Side-chain swaps in a minibinder against a histidine kinase

The target is a histidine kinase from Alphaproteobacteria, or possibly a single domain of it. The site is a mostly helical surface with a loop at one edge, and our 72-residue minibinder lays two helices against it. All the structures here are computed models, so every effect on binding is a prediction and none is a measurement.

The target sequence: MTHFLITEDKPDGYRLEDILKIIRKDIFLRTTKIMDDDRAEAQIVMNNNVEILGLLSAAIAKAEESTTILQKSFGPSREGEPRIGV

The starting binder: NPNSPAAKAARKRPKILKLIREFLEKAEKGREAAAEAAEVIGEDEAGRLYEDYLNKLLDKTIKQFLDVLREN

The two are predicted to dock like this:
């Protein structure tokens, strides 16, 4: 599993599934804010956001599957160690 | 058009709002439980458990959203 957004303050970065979960939560909360808008355009956007949330949940499941496979093959990731598919 | 995406979404809106309300209630109860647990297992571990719970609850709620939107 490749880690993303590696910075001095977070040298381990984020797993892909961690990033996706943050985005999913944000989109979910945004979707709840437009539920009271009854314009046709807003209803279409709301429906699209729900579909996006479903796609994100599926992507999270696949990312978690990949993390499990990589941990079984090489153990938990450590700073500076190489990984499969990196 | 009663079969337009907007018309279908509007007819299903009360079900979606109910699911949102249920999510918020469970999330708040989970937050309260995590705050109580933090006094025993520490804020870091309680926070991790709450985030895991919240993500599972989101996943379940989103699947329920999709079921509602895909009803004929």
């Amino acid at each position: 599993m490749t880690h993303f957004l590696i910075t001095e303050d977070k040298p381990d970065g984020y797993r892909l599934e961690d990033i996706l979960k943050i985005i999913r939560k944000d989109i979910f909360l945004r979707t709840t804010k437009i539920m009271d808008d009854d314009r046709a355009e807003a209803q279409i956007v709301m429906n699209n956001n729900v579909e996006i949330l479903g796609l994100l949940s599926a992507a999270i499941a696949k990312a978690e599957e990949s993390t499990t496979i990589l941990q079984k093959s090489f153990g938990p990731s450590r700073e500076g160690e190489p990984r499969i598919g990196v | 058009n009663p079969n337009s995406p907007a018309a279908k979404a509007a007819r299903k809106r009360p079900k979606i709002l109910k699911l949102i309300r249920e999510f918020l209630e469970k999330a708040e109860k989970g937050r309260e439980a995590a705050a109580e647990a933090a006094e025993v297992i520490g804020e870091d571990e309680a926070g991790r458990l709450y985030e895991d719970y919240l993500n599972k609850l989101l996943d379940k709620t989103i699947k329920q959203f999709l079921d509602v939107l895909r009803e004929n």

On the target, F28, M35, V50 and L53 offer nonpolar surface, with charged residues such as R24, K25, D36 and E51 alongside. The binder's first helix mainly meets the stretch from target F28 to D36, while its second lies across K21 to F28 and the region around V50. We compare each variant with the working design, meaning the best one so far, beginning with the starting binder. Every swap is in the binder.

We begin in the first helix with F23→R, which is predicted to weaken binding greatly. The phenylalanine rests against target F28, one aromatic side chain on another. With arginine there is no reliable model of the complex, so we cannot inspect its contacts. A reasonable inference is that a charged group is poorly tolerated beside that nonpolar ring. We keep F23.

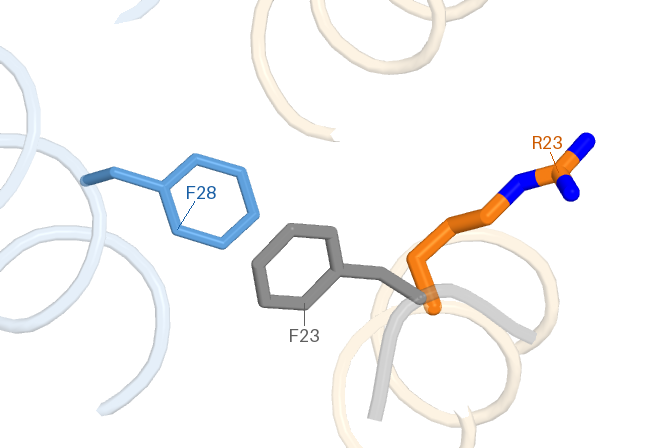
F23→R beside target F28, with the old side chain in gray, the new one in orange and target residues in blue. The close-ups each come from a single predicted structure, whose polar contacts are dashed; the discussion ignores those that don't recur across predictions.

In the second helix, D59→W scores far below the working design. The aspartate forms a salt bridge with target R24, and the tryptophan variant cannot be placed on the target with confidence. The swap both removes a negative charge and adds a bulky ring system, so either could be responsible. The aspartate stays.

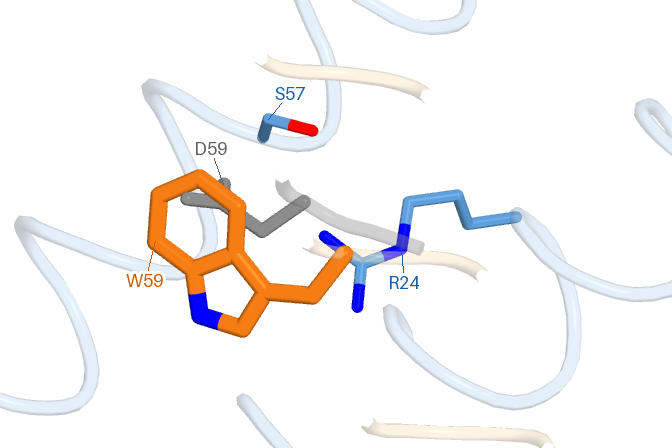
D59→W, shown with target R24 and S57.

L54→F, also in the second helix, leaves predicted binding about the same. Leucine lies against target K25, and so does phenylalanine, while binder L58 picks up a contact with target R24. A lysine has a long hydrocarbon stem beneath its charge, and either side chain seems able to cover it. The working design keeps its leucine.

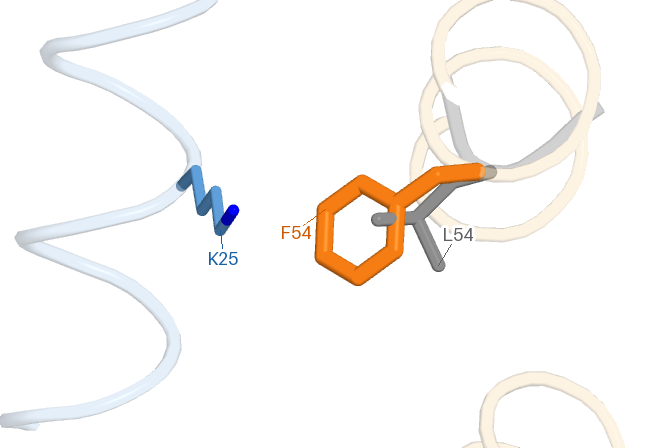
L54→F next to target K25.

Near the start of the first helix, A9→V scores level with the working design. Alanine only grazes target Q43, whereas the larger valine settles against Q43 and N47. Notice that added contact need not make a better design: this spot may be too peripheral to matter much. The swap is not carried forward.

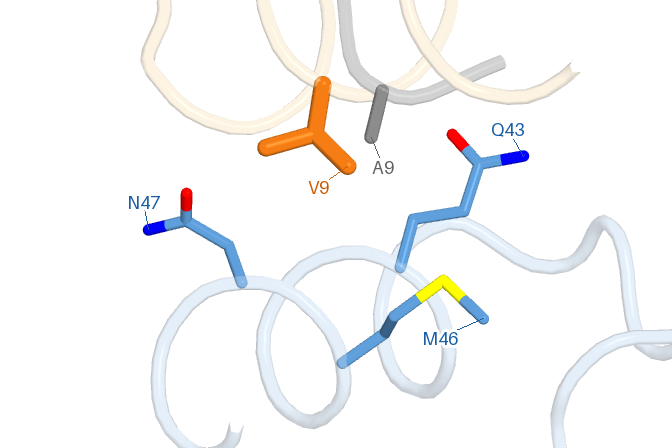
A9→V with target Q43, M46 and N47.

Now consider I62→W, in the second helix, which is predicted to destabilize the complex severely. Isoleucine fits against target R24 and L53, reaching both helical stretches of the site. Tryptophan yields no trustworthy bound arrangement. Since both residues are hydrophobic, the likely trouble is size and shape, with too little room for a broad, rigid ring system. I62 remains.

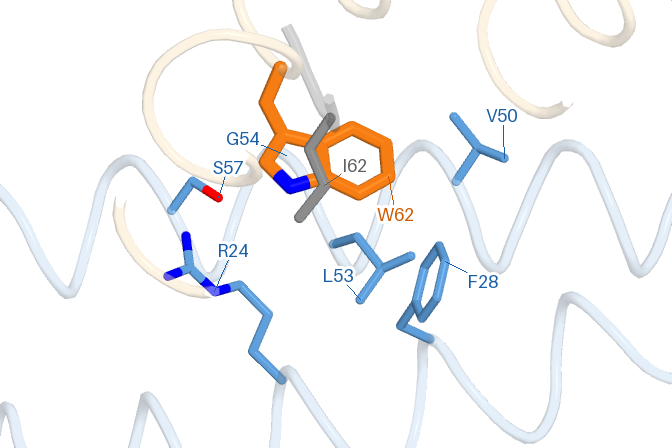
I62→W among target R24, F28, V50, L53, G54 and S57.

With A10→S, back in the first helix, predicted binding is essentially unchanged. The alanine brushes target Q43, and the serine has no lasting contact with the target. There is apparently little to lose here by making a small side chain more polar, and we continue with alanine.

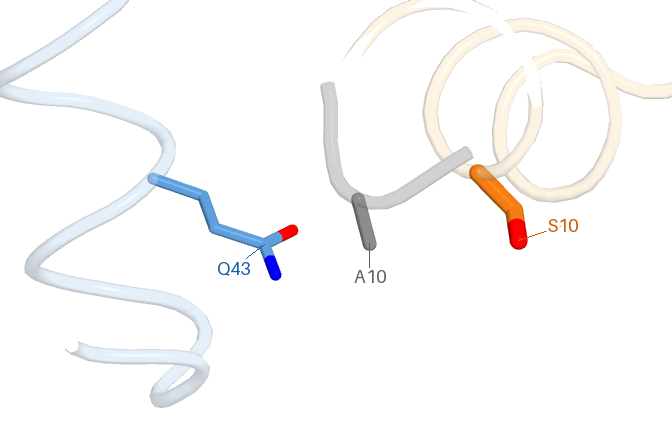
A10→S near target Q43.

A6→G, a turn earlier, scores about the same as the working design. Removing the methyl group loses a faint touch on target A40. Glycine generally makes a helix less stable, but any such cost this close to the end of the chain does not show in the outcome. The starting binder is still our working design.

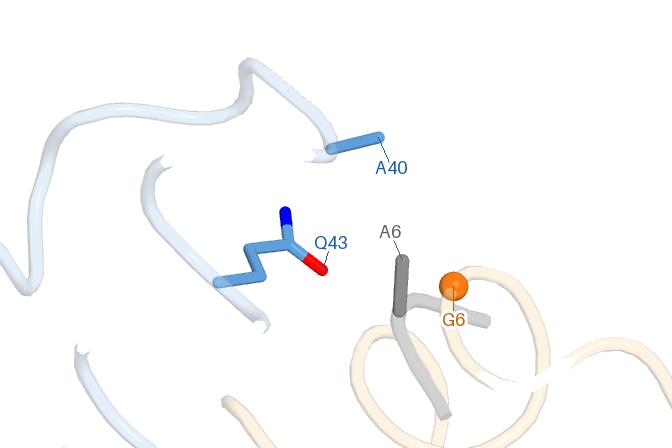
A6→G with target A40 and Q43.

N55→Y, in the second helix, is predicted to strengthen binding. Asparagine lies against target K21 and has a backbone hydrogen bond with target R24. Tyrosine keeps the K21 contact without that bond, and its ring may cover the lysine's stem more fully. Elsewhere, binder I16, L17 and I20 gain contacts with target V50, M46 and F28, respectively, while binder R13 loses its packing against target D36 and binder T61 leaves target F28. The benefit could therefore be local or come from this resettling. Y55 joins the working design.

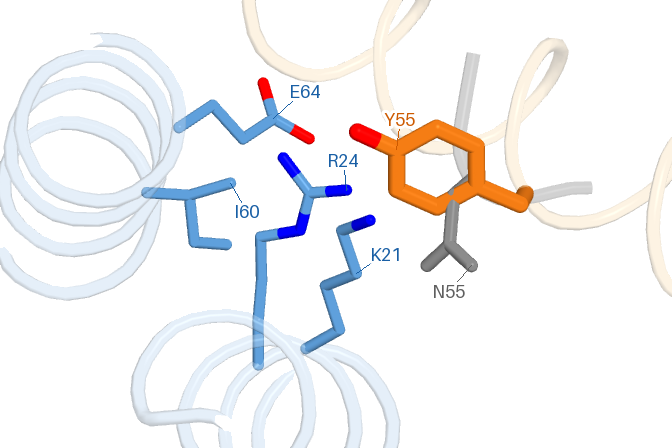
N55→Y, shown with target K21, R24, I60 and E64.

On that background, F65→V in the second helix scores far below the working design. Phenylalanine spans target F28, V50 and L53, and valine reaches only V50. Binder I16 and L17 also lose their new contacts, and gains elsewhere, such as binder L66 meeting target V50, do not compensate. The large ring probably fills the nonpolar center of the site in a way valine cannot. We retain F65.

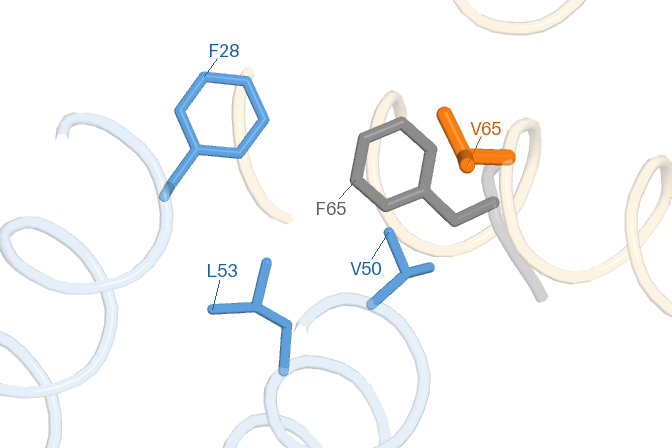
F65→V facing target F28, V50 and L53.

I20→K, in the first helix, is predicted to stabilize the complex. Isoleucine touches target F28, T32 and M35. Lysine gives up F28, still lies along T32 and M35, and adds a salt bridge to target D36. It seems suited to this boundary, with a stem for the nonpolar surface and a charged tip for the acid beyond. Binder R13 also shifts from target Q43 to D38 and gains a hydrogen bond to the D36 backbone. Binder I16 trades target V50 for M35, and binder L17 leaves target M46. The working design now carries N55→Y + I20→K.

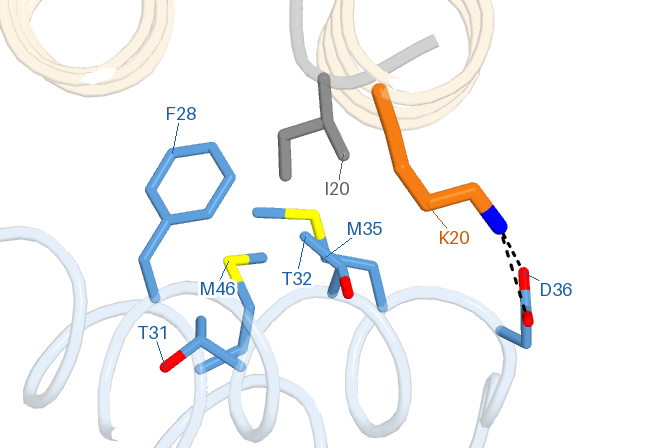
I20→K with target F28, T31, T32, M35, D36 and M46.

D44→E makes no appreciable difference to predicted binding. This position is in the second helix but away from the interface, and neither acid holds a contact with the target. The charge is the same and the side chain is just one carbon longer, so the target presumably sees no change. We stay with D44.

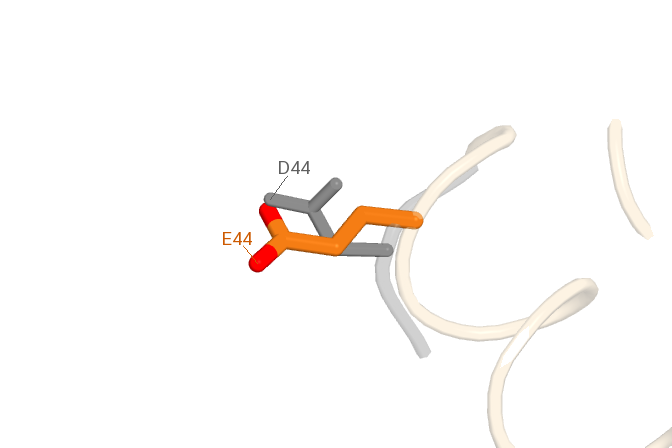
D44→E, with no target residue close enough to be drawn.

Further along that helix, L66→W is predicted to weaken binding. Leucine sits against target V50 and E51. Tryptophan keeps both, reaches target G54 and forms a hydrogen bond to the V50 backbone, which looks attractive in isolation. But the salt bridge between binder R70 and target E51 disappears. Accommodating the ring may cost its neighbors more than the new contacts repay, and the swap is set aside.

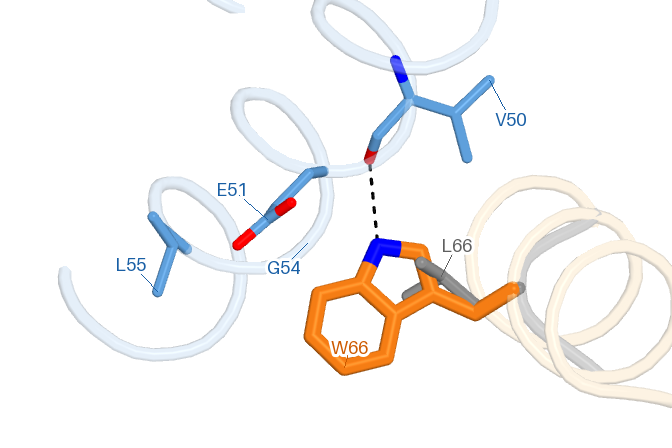
L66→W beside target V50, E51, G54 and L55.

The first-helix variant L17→G scores below the working design. Leucine covers target M35, and glycine has no side chain to do so. A turn away, binder R13 loses its hydrogen bonds to the backbone of target M35 and D36, along with its contact with D38. The leucine appears to help seat this part of the helix, so it stays.

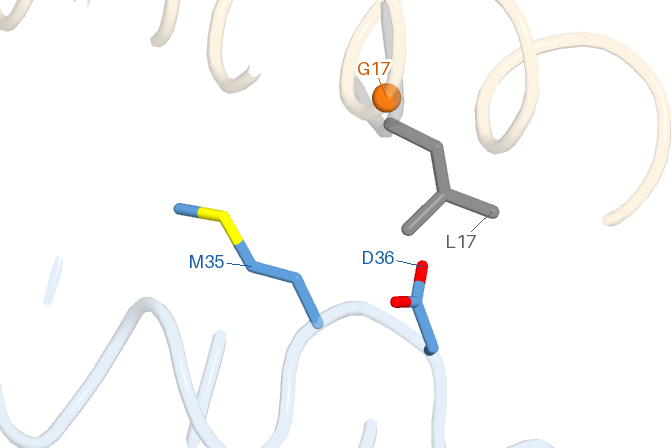
L17→G with target M35 and D36.

At the same position, L17→A is predicted to destabilize the complex too. Alanine fails to hold the contact with target M35, and binder R13 loses the same interactions, although binder K20 gains a hydrogen bond to the backbone of target T32. Alanine favors helices, so glycine's flexibility cannot explain both results. The missing nonpolar bulk is the likelier common cause, and L17 is kept.

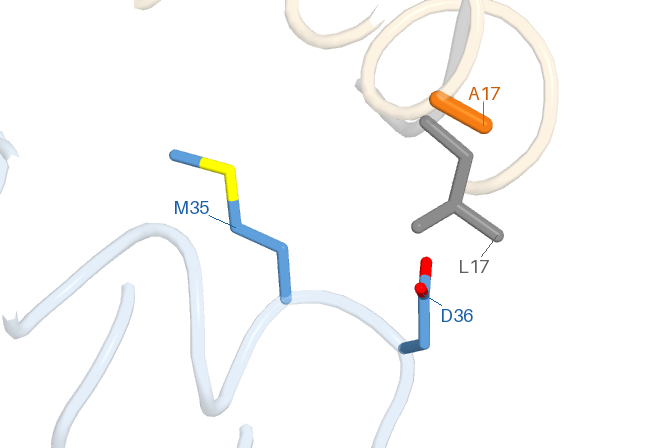
L17→A with target M35 and D36.

R13→E, a charge reversal in the first helix, is predicted to weaken binding. Arginine forms hydrogen bonds to the backbone of target M35 and D36 and leans on D38 in the loop. Glutamate makes no persistent contact, plausibly because it cannot donate those bonds and is repelled by the nearby acids. Binder L17, K20 and L58 gain contacts, while binder D59 loses its hydrogen bond to target S57. We keep the arginine.

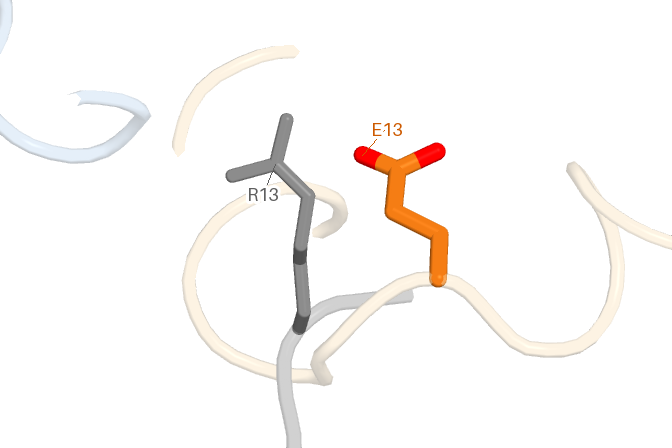
R13→E, with the old binder laid onto the new pose and no target residue near enough to be drawn.

L66→F, in the second helix, scores far below the working design. Where leucine touches target V50 and E51, phenylalanine keeps only E51. Binder L54, D59 and L69 lose contacts with target K25, S57 and M46, respectively, though binder L17 and L58 gain others. Size alone cannot be the explanation, because the larger tryptophan does less harm. Both results suggest that a flat ring fits here less well than branched leucine, with tryptophan's extra contacts perhaps softening the loss. L66 stays.

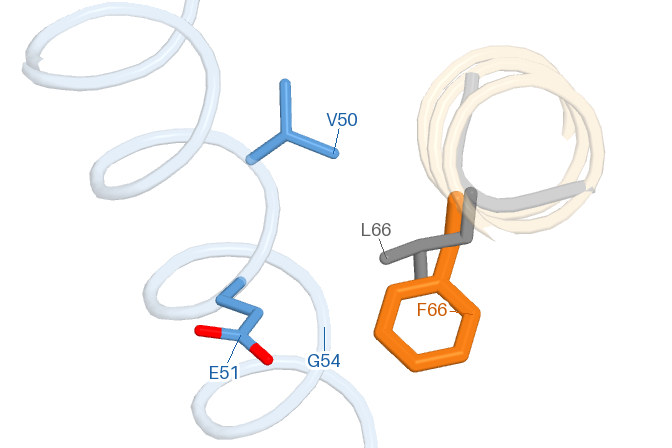
L66→F beside target V50, E51 and G54.

The best design overall is therefore N55→Y + I20→K. It scores far above the starting binder, and its interface is predicted with confidence.

Its sequence: NPNSPAAKAARKRPKILKLKREFLEKAEKGREAAAEAAEVIGEDEAGRLYEDYLYKLLDKTIKQFLDVLREN

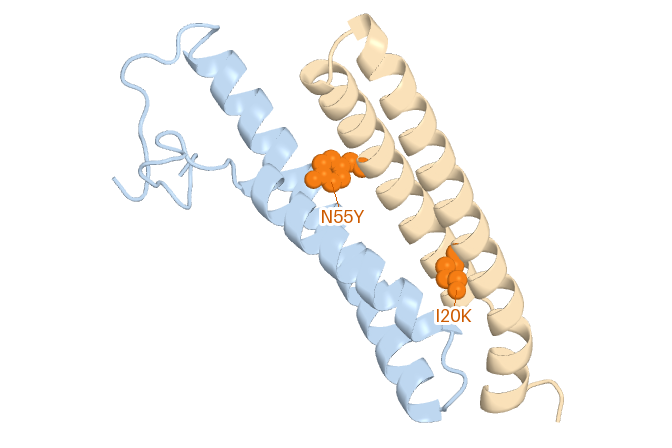
The whole final complex, with the target in pale blue, the binder in pale orange and the side chains changed by N55→Y + I20→K as orange spheres.

So what does this target want from a binder? At the center, the predictions favor closely fitted hydrophobic side chains: aromatic F23 and F65 against target F28, branched I62 against target R24, F28 and L53, and leucines at 17 and 66 against target M35 and V50. Binder I16, L58, T61 and L69 add packing, and R70 pairs with target E51, though no swap tests them directly.

Around that center, the predictions favor complementary charge, with binder R13 and K20 toward the target's acidic D36 to D38 stretch and binder D59 opposite target R24. They also prefer tyrosine to asparagine at 55, beside target K21 and K25. The swaps tried at binder positions 6, 9, 10, 44 and 54 make little difference. What the models disfavor is shrinking 17 or 65, putting arginine at 23 or glutamate at 13, and placing tryptophan at 59 or 62 or an aromatic ring at 66.